Mutational analysis of a nanobody designed against a Turicibacter DUF5659 protein

The starting design is a 124-residue nanobody (VHH) modelled against a DUF5659 domain-containing protein from Turicibacter, lying mainly with its CDR3 loop across the target's strands. Residues are numbered sequentially along each chain, without an antibody numbering scheme.

Target: MENKRHYIIKSIYLAKYLQQKGFELVKVKMNKFYPKHNVFLFESTEELHQAISEYHNTREELRALEQRLCHDIHE

Starting design: QVQLVESGGGLVQAGGSLKVSCAASGRTSISGLMAWFRQAPGKEREFVSGIWYDGSTLYADSVKGRFTISRDNTKNTVSLQMDSLKPEDTAVYYCAADDFQYANGDWRYLLDYWGQGTQVTVSS

Binder residues 100 to 104 and Leu110 cover a patch that includes target His6, Tyr7, Ile8, Val26, Val39 and Leu41. Around it, binder Asp98 and Asp112 pair with target lysines, and CDR2 meets target Arg5. All structures and binding effects described here are computed, and experiments would be needed to confirm them. Mutations are always in the binder, and each design is compared with the working design, the best one up to that point.

1. Leu110→Gln lowers predicted affinity sharply. The CDR3 leucine rests on target Ile8 and Val39, and its backbone hydrogen-bonds to target Lys29. With glutamine, no reliable binding pose is obtained. A polar amide is probably a poor partner for these aliphatic side chains, and leucine stays.

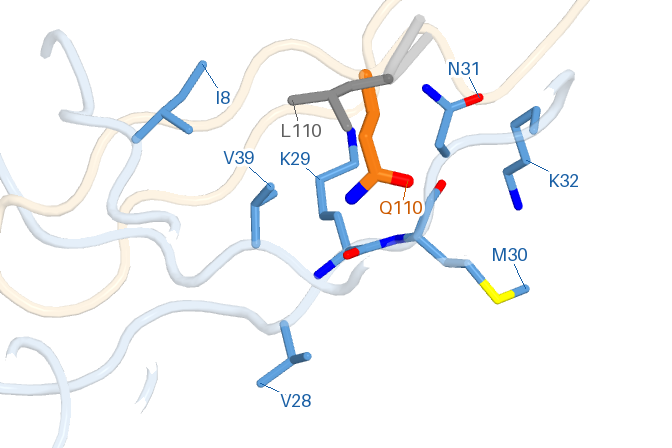
Leu110→Gln laid onto the earlier design's pose near target Ile8, Lys29 and Val39, with the old side chain gray, the new one orange and target residues blue. Dashes in these pictures mark polar contacts in a single prediction; the text counts only contacts that most of the models share.

2. With Trp52→Asn/Asp54→Trp/Phe100→Leu, predicted affinity decreases. In CDR2, Asn52 loses the tryptophan's contact with target Arg5, and Trp54 trades a salt bridge to that arginine for contact with target Asn3. In CDR3, Phe100 spans target His6, Val26, Lys27, Lys29 and Leu41, whereas leucine keeps only His6. Any of these losses could account for the result.

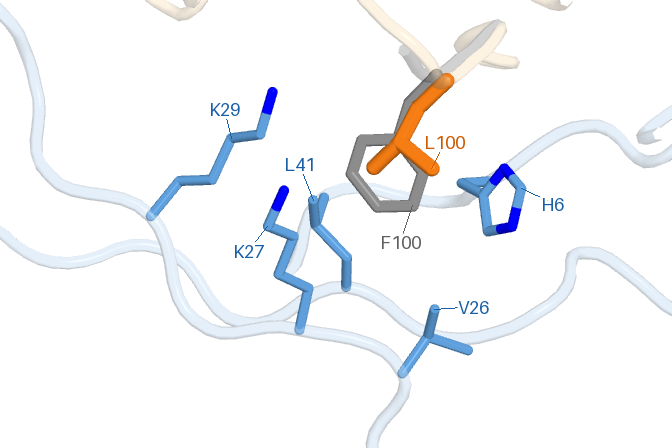
Phe100→Leu beside target His6, Val26, Lys27, Lys29 and Leu41.

3. Predicted affinity is lower for Ala103→Leu. The main-chain hydrogen bond to target His6 survives, but the larger side chain lies against target Arg5 instead of Tyr7. This suggests that a methyl group suits the space beside Tyr7 better, and alanine is kept.

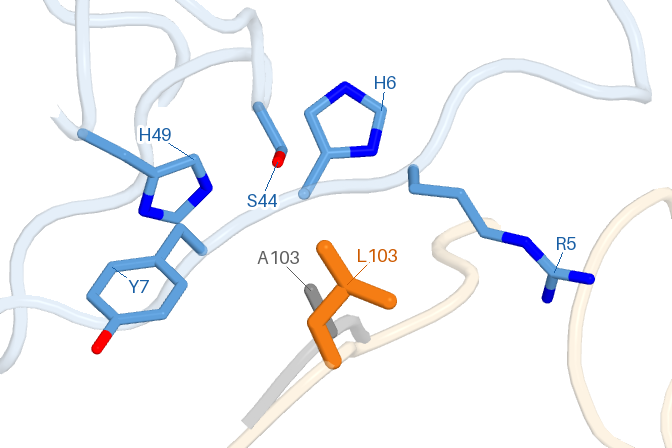
Ala103→Leu with target Arg5, His6 and Tyr7.

4. Gly105→Glu decreases predicted affinity. Both residues only graze target Ile8. Binder Asp106 gains a salt bridge to target Lys10, while the backbone of binder Tyr102 loses its hydrogen bond to target Arg5. These offsetting changes offer no clear explanation.

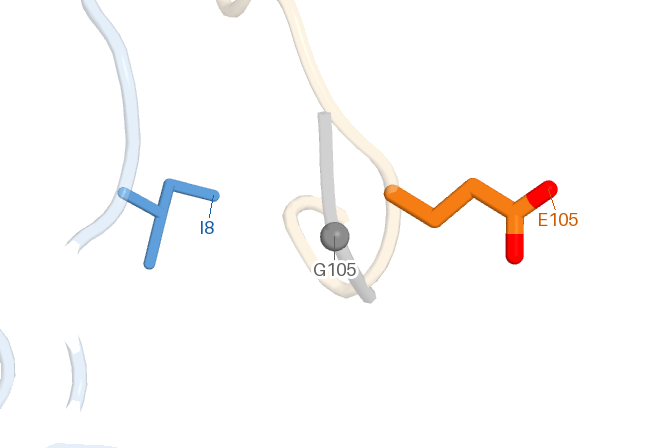
Gly105→Glu next to target Ile8.

5. Phe100→Tyr/Tyr102→Phe/Asn104→Tyr brings a large decrease in predicted affinity, with no dependable pose. It adds a hydroxyl to the closely surrounded ring at 100, removes the hydroxyl with which Tyr102 can bond to target Lys29, and replaces an asparagine that hydrogen-bonds to the backbone of target Ile8. Their separate effects cannot be resolved.

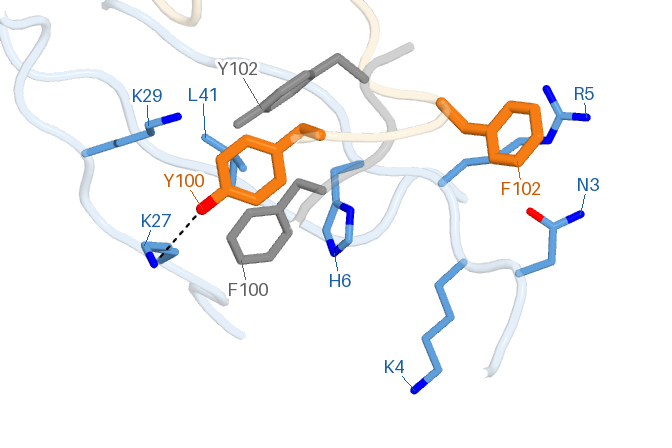
Phe100→Tyr/Tyr102→Phe among target His6, Lys27, Lys29 and Leu41.

6. For Asn104→Phe, predicted affinity is much lower. Asparagine fits against target Tyr7 and Ile8 while bonding to the Ile8 main chain; the mutant cannot be placed with confidence. Despite the nonpolar neighbours, this site appears to need a compact polar group, which could also explain design 5.

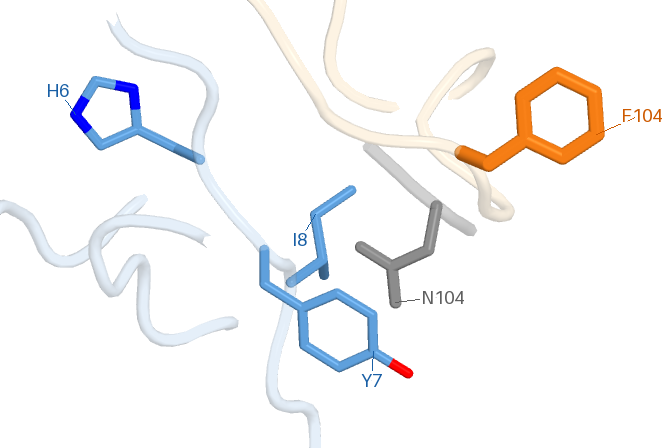
Asn104→Phe alongside target His6, Tyr7 and Ile8.

7. Tyr53→Leu/Gly105→Phe/Leu110→Val gives a lower predicted affinity. Leu53 loses the tyrosine's glancing contact with target Glu2 and Asn3, and Phe105 still only brushes target Ile8. The shorter Val110 keeps Ile8 but no longer reaches target Val39, and binder Tyr109 loses its main-chain bond to target Lys32. New contacts elsewhere, including binder Arg45 with target Phe33, apparently do not compensate.

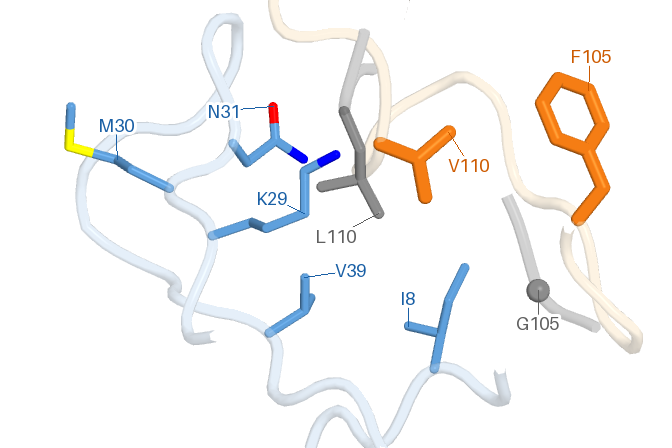
Gly105→Phe/Leu110→Val near target Ile8, Lys29 and Val39.

8. With Trp52→Glu/Tyr53→Val/Tyr109→Gln, predicted affinity increases. Glu52 forms a salt bridge with target Arg5, which tryptophan merely leaned on, while binder Asp54 shifts from Arg5 to target Asn3. Binder Gln101 and Tyr102 also lose contacts with Arg5, and Val53 makes no persistent contact. Gln109 hydrogen-bonds to target Asn31 and retains the contacts with Lys32 and Phe33. Better polar pairing is a plausible cause, although no mutation can be credited alone. All three enter the working design.

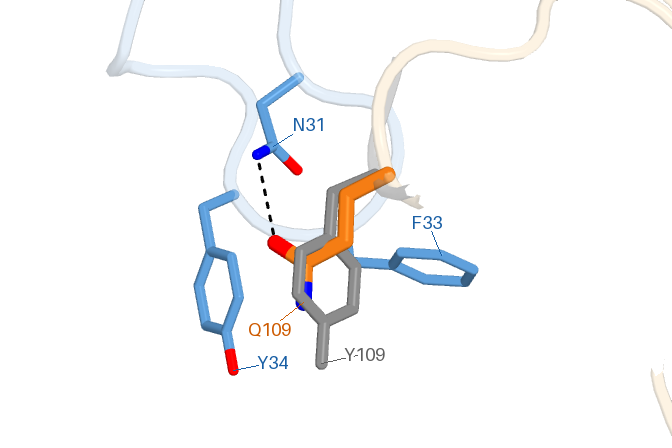
Tyr109→Gln with target Asn31, Phe33 and Tyr34.

9. Predicted affinity decreases with Gly105→Leu. Like glycine, leucine hardly meets target Ile8, and binder Phe100 loses contact with target Lys29. The added hydrophobic bulk finds nothing to cover and may disturb the loop.

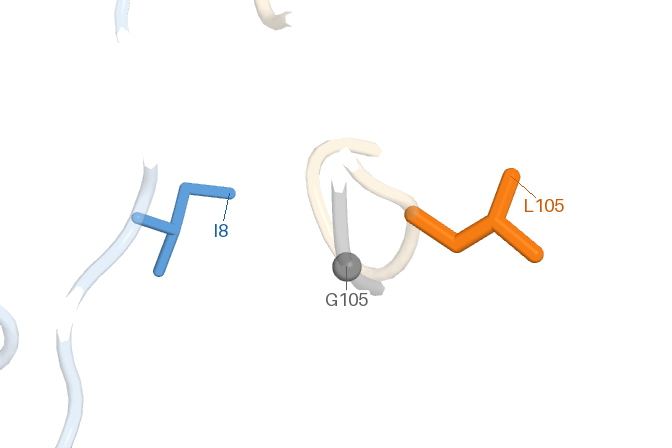
Gly105→Leu next to target Ile8.

10. Asp98→Glu greatly decreases predicted affinity. The CDR3 aspartate forms a salt bridge with target Lys29, and glutamate yields no trustworthy pose despite having the same charge. One extra methylene may misplace the carboxylate or upset the loop's shape.

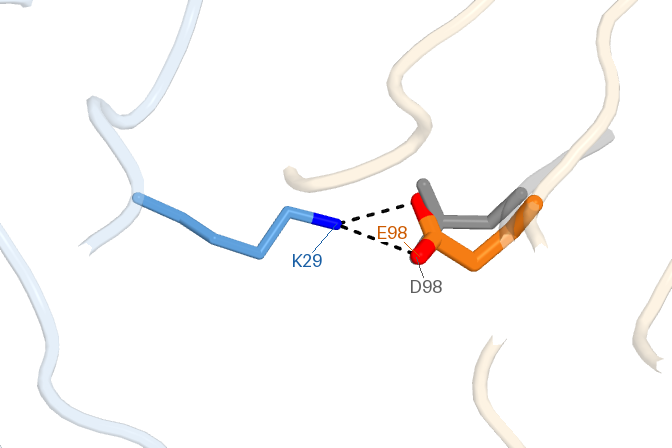
Asp98→Glu beside target Lys29.

11. Predicted affinity is far lower with Asp54→Gln/Phe100→Ala/Tyr102→Phe. Asp54 had been hydrogen-bonded to target Asn3. Alanine removes the broad ring at 100, and Phe102 lacks a hydroxyl to offer target Lys29. No convincing complex emerges, possibly because neighbouring anchors are weakened together.

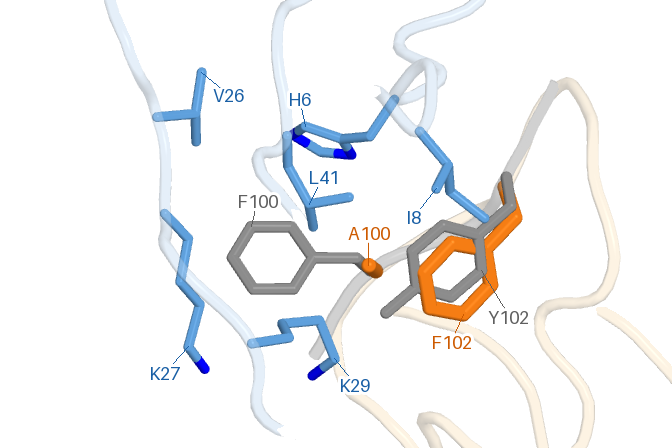
Phe100→Ala/Tyr102→Phe among target His6, Ile8, Val26, Lys29 and Leu41.

12. Asn104→His/Leu110→Ala/Leu111→Phe also leaves predicted affinity much lower. Histidine replaces the amide bonded to the target Ile8 backbone, and alanine shortens a side chain that covers target Ile8, Asn31 and Val39. Leu111 only skims target Lys32. The pose becomes uncertain, consistent with the sensitivity of positions 104 and 110 in earlier single mutants.

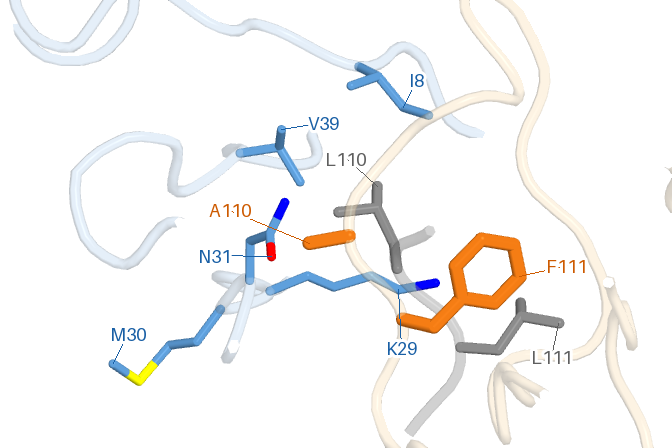
Leu110→Ala/Leu111→Phe near target Ile8, Lys29, Asn31 and Val39.

13. For Phe100→Trp, predicted affinity decreases. Tryptophan touches the same target residues as phenylalanine: His6, Val26, Lys27, Lys29 and Leu41. The contacts therefore do not explain the difference, although the larger ring may fit less comfortably. Phenylalanine is retained.

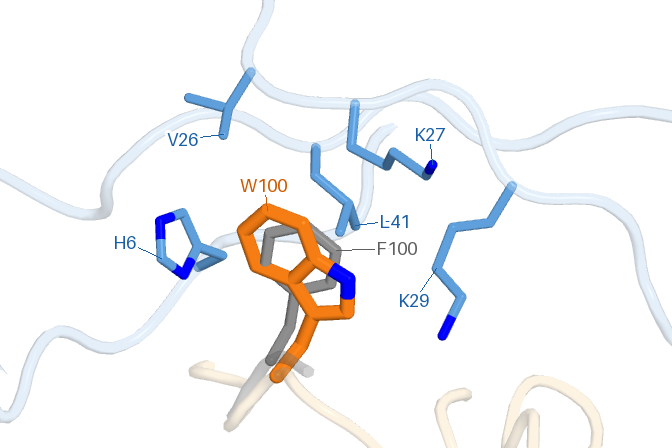
Phe100→Trp against target His6, Val26, Lys27, Lys29 and Leu41.

14. Asp98→Ala/Tyr102→Gly/Leu110→Phe produces a steep decrease in predicted affinity, and no well-defined pose. Both Asp98 and Tyr102 had engaged target Lys29, and the tyrosine also covered target Ile8 and Leu41. Those side-chain interactions are removed just as a rigid ring replaces the leucine on target Val39, so several causes are possible.

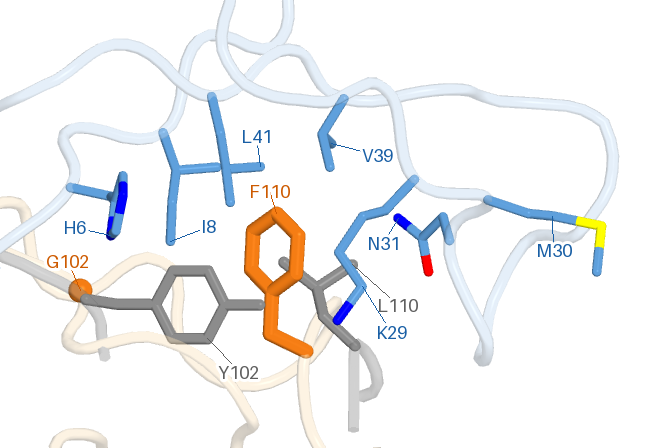
Tyr102→Gly/Leu110→Phe near target Ile8, Lys29, Val39 and Leu41.

15. Leu58→Asn/Gln101→Asp/Gln109→Tyr lowers predicted affinity. Position 58 in CDR2 has no lasting target contact with either residue. Asp101 keeps the main-chain bond to target His6 but loses the glutamine's hydrogen bond to target Asn3, perhaps through shorter reach. Restoring Tyr109 gives up the bond to target Asn31. The contributions are not separable.

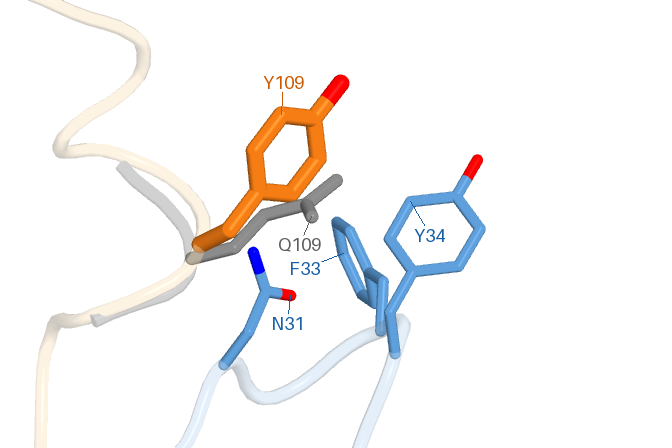
Gln109→Tyr with target Asn31, Phe33 and Tyr34.

16. With Gln109→Gly, predicted affinity is higher. Glycine gives up the contacts with target Asn31 and Phe33 and keeps only the main-chain hydrogen bond to target Lys32. The glutamine's bond to Asn31 is thus dispensable. Lost contacts do not explain a gain, but glycine may let the backbone settle more easily against this target loop. The mutation joins the working design.

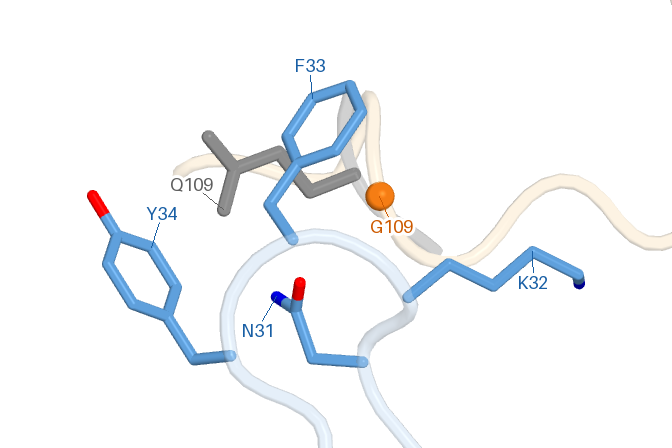
Gln109→Gly with target Asn31, Lys32, Phe33 and Tyr34.

17. Gly105→Arg results in lower predicted affinity. Arginine makes no sustained target contact, binder Phe100 loses target Lys29, and binder Asp54 moves from target Asn3 to Arg5. Acidic, aliphatic and basic replacements all fare worse individually, suggesting that glycine matters here for the conformation of CDR3.

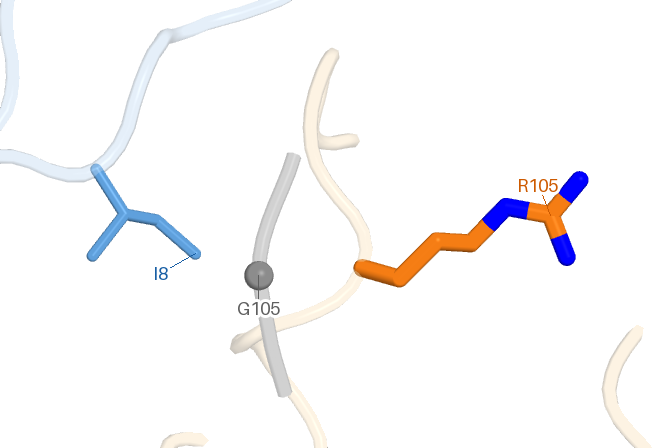
Gly105→Arg next to target Ile8.

Design 16 is the best overall. It carries Trp52→Glu/Tyr53→Val/Tyr109→Gly and has higher predicted affinity than the starting design, with a moderately confident modelled interface. In that model, binder Arg108 lies against target Phe33, and binder Val53 and framework Asn73 touch target Met1.

Final design: QVQLVESGGGLVQAGGSLKVSCAASGRTSISGLMAWFRQAPGKEREFVSGIEVDGSTLYADSVKGRFTISRDNTKNTVSLQMDSLKPEDTAVYYCAADDFQYANGDWRGLLDYWGQGTQVTVSS

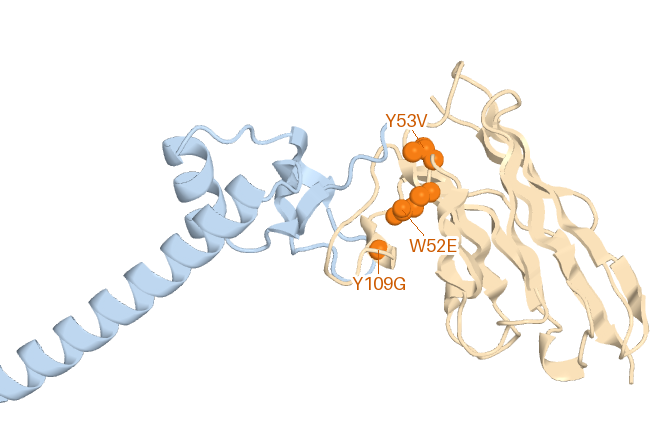
The whole final complex, with the target pale blue, the binder pale orange and side chains that differ from the start as orange spheres.

Against this target, the predictions favor closely sized nonpolar side chains over the strands: binder Phe100 on target His6, Val26 and Leu41, Tyr102 on Ile8 and Leu41, Ala103 by Tyr7, and Leu110 on Ile8 and Val39. They also favor bonds to the target's main chain, from binder Gln101 and Ala103 to His6, from the compact, polar Asn104 to Ile8, and from position 109 to Lys32.

Acidic binder residues meet the surrounding positive charges. Target Lys29 is held by Asp98, Asp112 and Tyr102, and Lys32 by Asp112. Glu52 pairs with target Arg5, although its benefit is seen only in combination. Glycine is preferred at 105 and 109, where a side chain seems to cost more than it contributes. The predictions argue against added bulk at 100, 103, 104 or 105, a polar residue at 110, and a longer acid at 98.